Side-chain edits in a minibinder against an Endozoicomonas DUF4105 protein

The target is a DUF4105 domain-containing protein from Endozoicomonas, possibly a single domain of it.

Target sequence: MLLMIFFSAVTRSEEMTWEEIQSDPLDPRRSPIQQEGYLLYLAQLKQSGKSPETTVLEDIFKLSPERARECSDGHCKLKSRLVISSFSYWLERDVVHLLVFVSSKDWQEKFLREESERLLREKLGELQGQYSLEWQVYVNPPHKRTVGLAHAHIFLKGVSSEEIADQVKRILPFSKPGLEPW

Starting minibinder sequence: MISEEERAEAVAKMRRMAREWKKENPNPFYHAEFIRQIIEIHLNQVKPRASPEQLAELRRDLEAILAEVEA

In silico complex, binder last:
Amino acid sequence: MLLMIFFSAVTRSEEMTWEEIQSDPLDPRRSPIQQEGYLLYLAQLKQSGKSPETTVLEDIFKLSPERARECSDGHCKLKSRLVISSFSYWLERDVVHLLVFVSSKDWQEKFLREESERLLREKLGELQGQYSLEWQVYVNPPHKRTVGLAHAHIFLKGVSSEEIADQVKRILPFSKPGLEPW
Amino acid sequence: MISEEERAEAVAKMRRMAREWKKENPNPFYHAEFIRQIIEIHLNQVKPRASPEQLAELRRDLEAILAEVEA
């Protein structure tokens, strides 16, 4: 009954709760306006002619265009970065969407999970202890991977006040910087 | 050069998106960032055919909407 399956999918027109994020399988989704914004971004990316991988290497890893191309071709020292997603999923109020990118197209899931935990403890461990933050690491299955560089989604629970939010934003950059000055 | 009509349409679209964003996504962590990213996307789209003065004026109009979201 394919119609029954479609009706079940429509009932998922709501934010992702922390309980859902901790369950497996996860159903990651964006609200209609988030999806509109994300599609605008993807259209701009396509128009630019840059690959998503090159874009991440330039924006998140701060590589020159030449170095980004070399890295995308596999000629790159392995690095990892923890950032705040600029195009988050539809999350309940005190959950923040982070990303860990690795400068490799080789999706070694165990390494990716371990590296994510290492970066989270390094960057947020003090804040975690101070405010009792929790996090969940999620790696998209192969068929949902839009960007070829290995990355994990991180859902950070407990960002419940402006004070905590400001501290997270001071520690971590967003995945997309604003436009360069003219 | 972009026309006054095109500029007004961009501002109207951004105001709609900002209202829908706050309605659908009450998480204040992301209010400014989402709108900021959409502003930058739109400015990039018009940049090849707009003067620096037109871009600055459009940016001011769009950033005024961002200030409303943050209020």

All structures here are computed, and each change in binding is a prediction model's assessment of the interface, not a measurement.

The first variant carries E24Q, in the binder's first helix, and the modelled interaction gets stronger. Like the glutamate, the glutamine hydrogen-bonds to target S31 and to the backbone of target I33. It adds a contact with target P32 and gives up a backbone hydrogen bond to target W90. Nearby, binder E20 no longer sits close to the like charge of target E36. A neutral amide may suit this site because it keeps the side-chain hydrogen bonds while bringing less negative charge. E24Q enters the parent sequence, on which further edits are made.

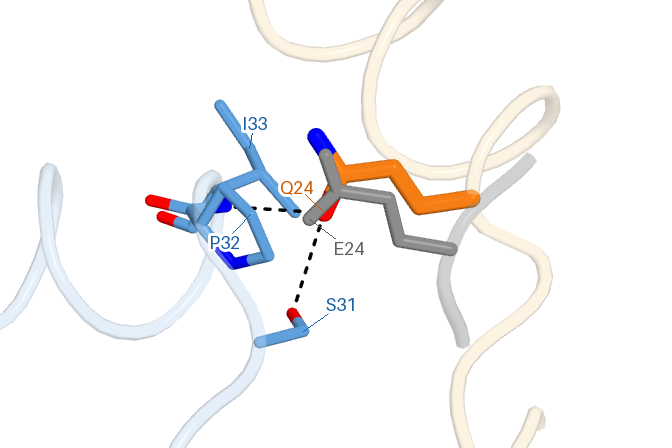
E24Q beside target S31, P32 and I33, with the old side chain in gray, the new one in orange and target residues in blue. In every panel, a dashed line is a polar contact in that particular model; the text counts only contacts that most of the models share.

Combining I41M and K47R in the second helix is predicted to weaken binding. Methionine meets target L40, Y41 and Q44 just as isoleucine does, while the arginine loses the lysine's contact with target W182. Binder Y30 and I38 also part from target V96 and G37, respectively. A flexible methionine may brace the helix less well than a branched isoleucine, but the two edits cannot be judged separately. The parent sequence is unchanged.

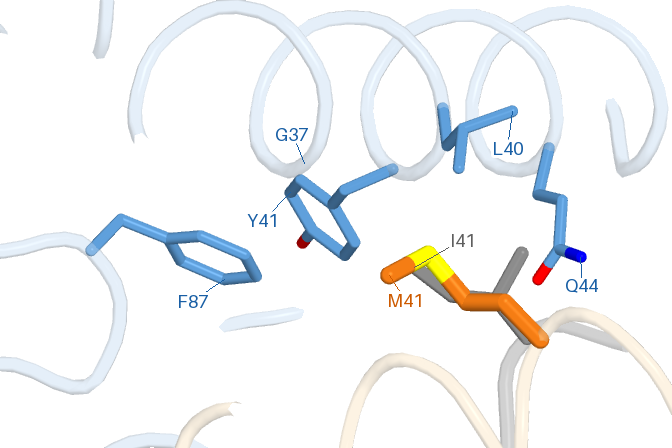
I41M with target L40, Y41, Q44 and F87.

With E33D, in the second helix, the modelled interface deteriorates. Glutamate lies against target S86 and F174 and hydrogen-bonds to the serine. Aspartate keeps the phenylalanine contact but leaves the serine and forms a salt bridge with target K169. Since the charge is the same, the shorter reach is the likely cost, and a new salt bridge does not make up for it. Glutamate stays.

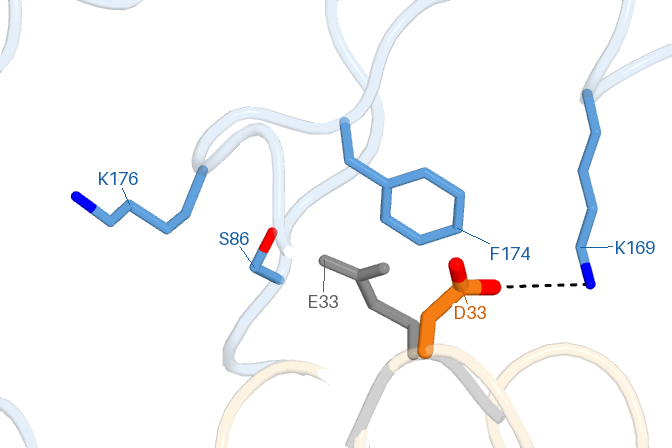
E33D among target S86, K169, F174 and K176.

The pair Q37T and Q45F, also in the second helix, is predicted to strengthen binding. Binder Q37 touches target S86, F87 and K176, whereas the smaller threonine keeps only F87. At position 45, a glutamine that grazes target Q44 becomes a ring resting on target L40, A43, Q44 and Q47, with a backbone hydrogen bond to the last of these. Binder F34 gains target Q34 and binder I41 gains target F87, while binder Q24 shifts from target P32 and I33 toward W90. Covering the target helix with a nonpolar ring is a plausible source of the gain, though neither edit is tested alone. Both join the parent sequence.

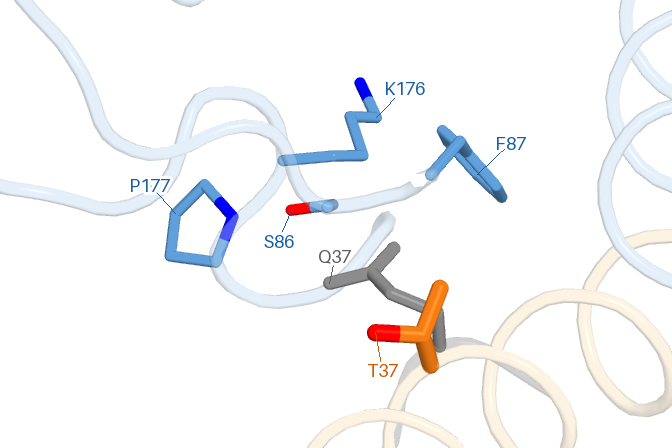
Q37T near target S86, F87, K176 and P177.

The next variant combines N25V and Y30F, in the loop between the helices, with K47R, and the modelled interface improves. Valine trades the asparagine's backbone hydrogen bond to target R93 for packing against target Q34. At position 30, tyrosine touches target S88, V96 and F174 and hydrogen-bonds to the backbone of target H97. Phenylalanine instead settles among target I84, V96, V159, A165, K169 and F174, taking over the first two from binder F29. Losing the hydroxyl may let the ring enter this largely nonpolar pocket, although the credit belongs to the edits as a group. Binder R47 only brushes target E180, and binder Q24 returns to target P32 and I33. All three edits are carried forward.

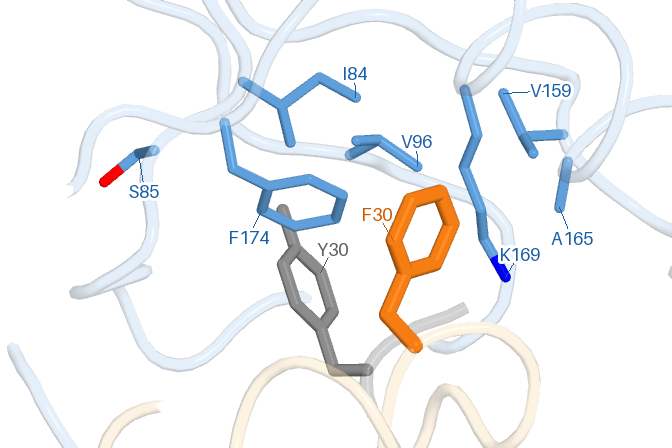
Y30F with target I84, V96, V159, A165, K169 and F174.

When R16H in the first helix accompanies R36W in the second, the modelled interaction gets weaker. Binder R16 forms a salt bridge with target E36, which the shorter, mostly neutral histidine scarcely reaches. Tryptophan at position 36 touches target L179 in place of the arginine's partner, target W182. Binder K13 takes up the salt bridge and binder L43 the W182 contact, while binder H42 replaces M17 against target L40. These substitutes appear to be worth less than the original arrangement, and neither edit is kept.

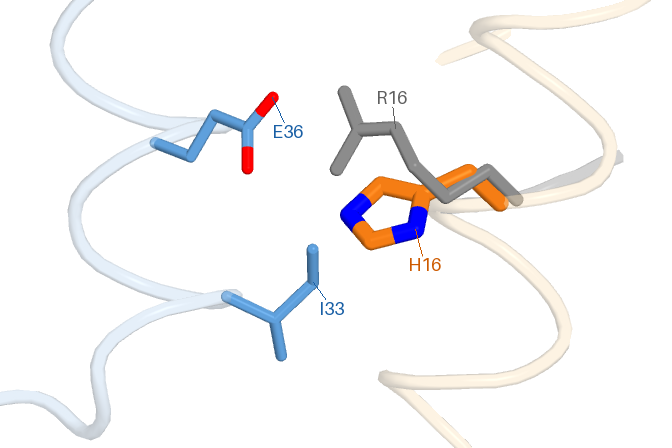
R16H beside target I33 and E36.

F29V in the loop, together with R47G, is predicted to weaken binding greatly. The phenylalanine lies along target S160, S161, E162 and A165, and its backbone hydrogen-bonds to target K169. Valine touches target A165, K169 and F174 but loses the rest, including that hydrogen bond. The salt bridge that binder E33 makes with target K169 in the current parent sequence also disappears. Glycine at position 47 gives up little contact, but it may loosen the helix, so either edit could contribute. Both are dropped.

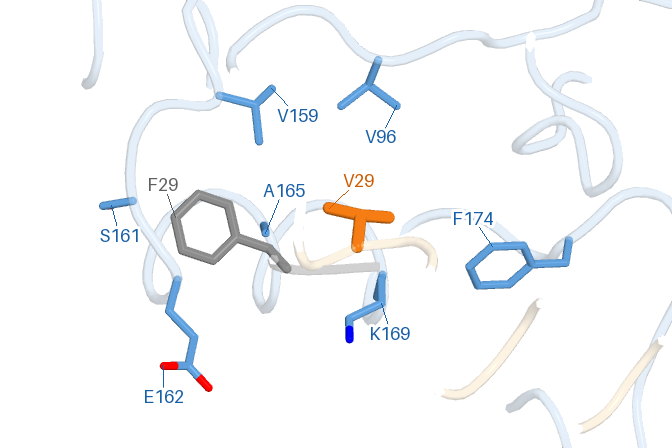
F29V with target S161, E162, A165, K169 and F174.

With W21H in the first helix and I38M in the second, the modelled interaction is essentially unchanged. The smaller histidine keeps the tryptophan's contact with target I33 and loses target Q34, while methionine rests on target G37 as isoleucine does. The binder's loop exchanges some partners. Both positions seem to tolerate these replacements, unless opposing effects cancel. The parent sequence retains W21 and I38.

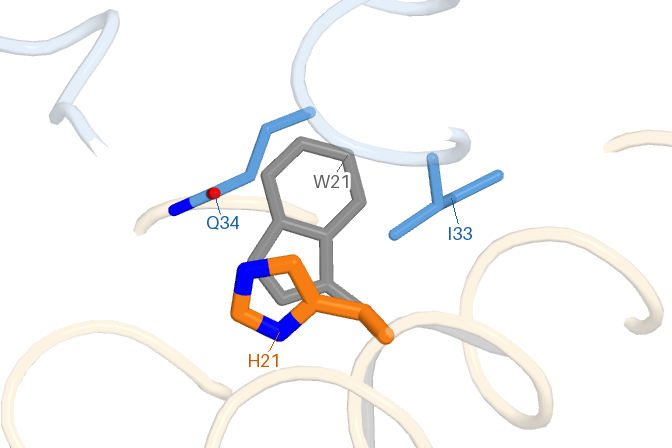
W21H next to target I33 and Q34.

Under Q24Y, N27D and F29H, which run from the end of the first helix into the loop, the modelled interface deteriorates sharply. Tyrosine touches target S31, P32 and W90 but lacks the glutamine's hydrogen bonds to target S31 and the I33 backbone. Binder N27 hydrogen-bonds to the backbone of target R93, whereas aspartate, whose side chain cannot ordinarily donate a hydrogen bond, finds no lasting partner. Histidine preserves much of the phenylalanine's packing and adds a hydrogen bond to target E162. The loss of both amides is a likely cause, though the more polar ring may also matter. None of the edits is adopted.

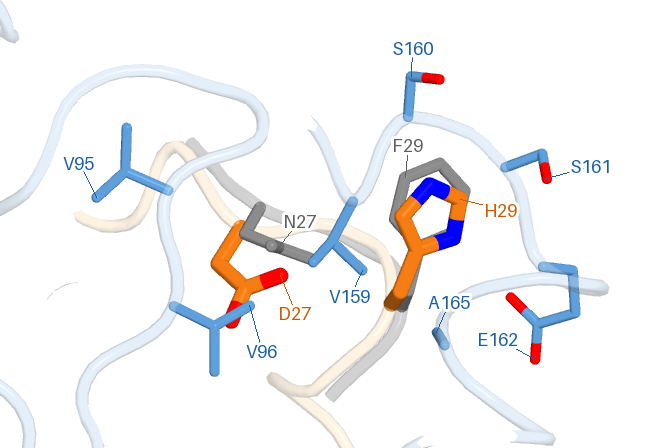
F29H and N27D with target V95, S160, S161, E162 and A165.

E33Y and R36I, about a turn apart on the second helix, make the modelled interaction weaker. Tyrosine hydrogen-bonds to target S86 and the backbone of target K176 and lies against target F174 and L179, but the glutamate's salt bridge with target K169 is gone. Isoleucine also turns to target L179, so neither position touches target W182 any longer. Binder M17 loses target L40 as well. The new hydrogen bonds apparently fail to repay these losses, and the parent sequence stands.

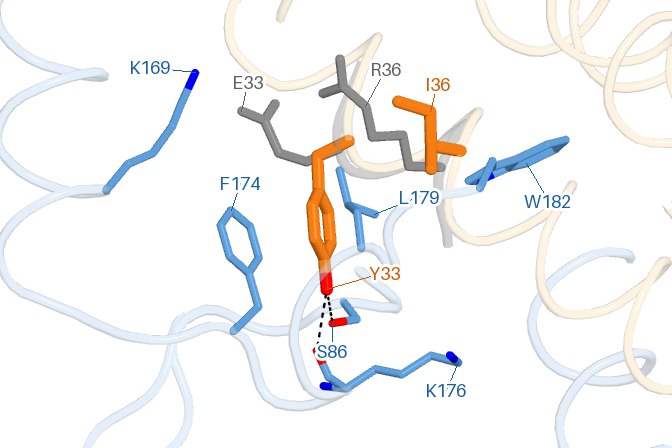
E33Y and R36I among target S86, K169, F174, K176, L179 and W182.

For E33R, E40H and R47E, all in the second helix, predicted binding is far weaker. Arginine at position 33 abandons target K169, F174 and W182 and touches only target P181, as might be expected when a lysine's salt-bridge partner turns positive. Histidine at position 40 keeps just a trace of the glutamate's contact with target L179. Binder E47 has no stable partner, and its charge may be unwelcome near target E180. The variant is set aside.

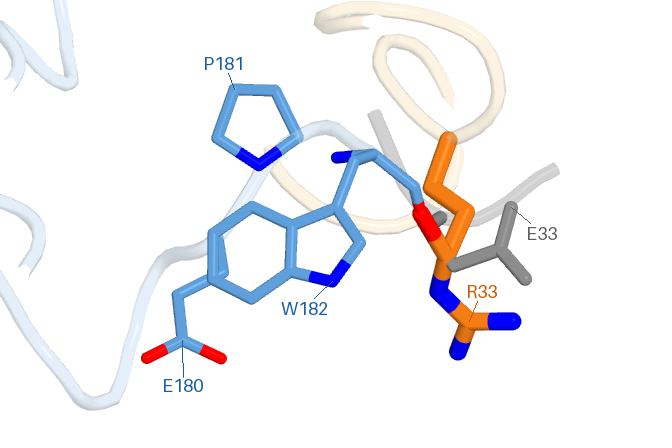
E33R near target E180, P181 and W182, with the old binder laid onto the new pose.

The edits E20A, E33Q and I41T span both helices and greatly weaken the modelled interaction. Alanine retains the contact with target I33. Glutamine stays against target K169 and F174, but it cannot form the salt bridge and loses target W182. Binder I41 links target L40, Y41 and Q44 with target F87 and L179, whereas the smaller, polar threonine reaches only L40 and Y41. Lost charge pairing and reduced nonpolar packing may both contribute. The edits are not retained.

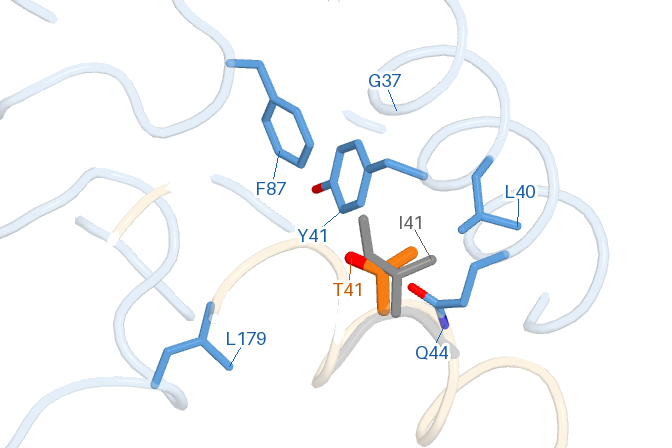
I41T with target L40, Y41, Q44, F87 and L179.

Pairing P26M in the loop with R36W is predicted to weaken binding by a large margin. Proline sits against target E15 and R93, while methionine only skims R93. The tryptophan loses the arginine's contact with target W182 and here finds no steady replacement. Farther away, binder R16 loses its salt bridge to target E36, and binder M17 leaves target E36 and L40. Proline's rigidity may help position the loop and the first helix, but R36W clouds that inference. The parent sequence remains as it is.

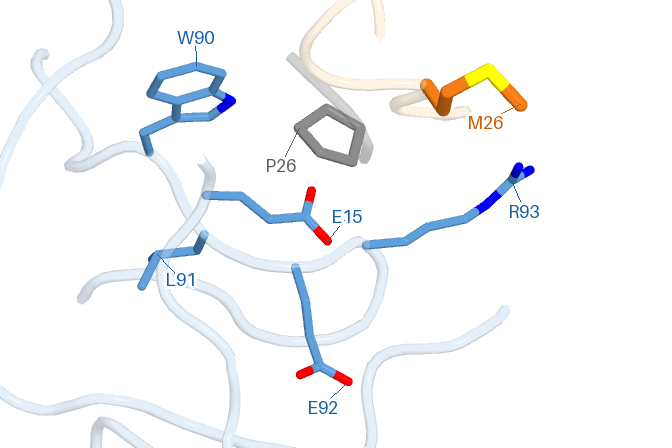
P26M near target E15, W90, E92 and R93.

With Q24Y in the first helix and F34T in the second, the modelled interface deteriorates. Tyrosine again fails to reproduce the glutamine's hydrogen bonds to target S31 and I33, and this time it merely brushes target W90. Threonine hardly reaches target S86, where phenylalanine covers both target S86 and S88. One site seems to favor a slender amide and the other a broad side chain. Neither edit goes forward.

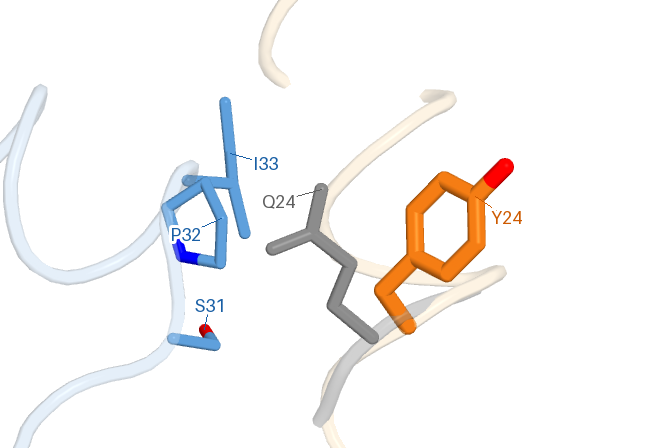
Q24Y beside target S31, P32 and I33.

V25F in the loop, with F45Y and R47E in the second helix, gives a much weaker modelled interaction. Phenylalanine at position 25 keeps target Q34 and adds target S88. Tyrosine at position 45 holds target A43, Q44 and Q47 but loses target L40, as does binder M17, although binder H42 gains it. Glutamate loses the arginine's faint contact with target E180. Poorer cover of the leucine and repulsion between the acids are possible causes, but these modest contact changes do not fully explain so large a drop. The variant is not kept.

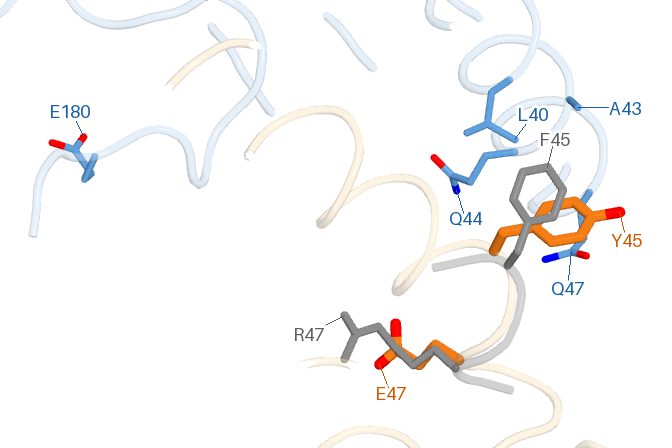
F45Y and R47E with target L40, A43, Q44, Q47 and E180.

The best design overall carries E24Q, N25V, Y30F, Q37T, Q45F and K47R. Its modelled interaction is far stronger than that of the starting design, and its interface is predicted with confidence.

Final sequence: MISEEERAEAVAKMRRMAREWKKQVPNPFFHAEFIRTIIEIHLNFVRPRASPEQLAELRRDLEAILAEVEA

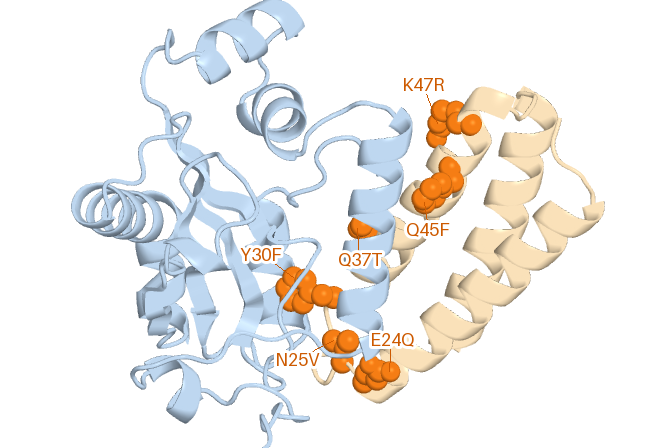
The final complex, with the target in pale blue, the binder in pale orange and the side chains that differ from the start as orange spheres.

Against this target, the predictions favor nonpolar side chains at two sites. Binder F30 fills the pocket around target I84, V96 and F174, with binder F29 alongside, while binder I41 and F45 cover the target helix around L40 and Q44. Polar groups support this packing: an amide at binder position 24 for target S31 and the I33 backbone, another at 27 for the target R93 backbone, a glutamate at 33 near target K169, and an arginine at 16 for target E36. The favored design also has V25, P26, F34, R36 and T37. Only positions 24 and 33 are tested alone, so the other preferences rest on combined edits.

The predictions disfavor shortening, neutralizing or reversing the acid at binder position 33, and shrinking the side chains at 29, 34 or 41. Variants with tyrosine at 24, tryptophan at 36, or glycine or glutamate at 47 also fare poorly, as does every variant that draws binder M17 away from target L40.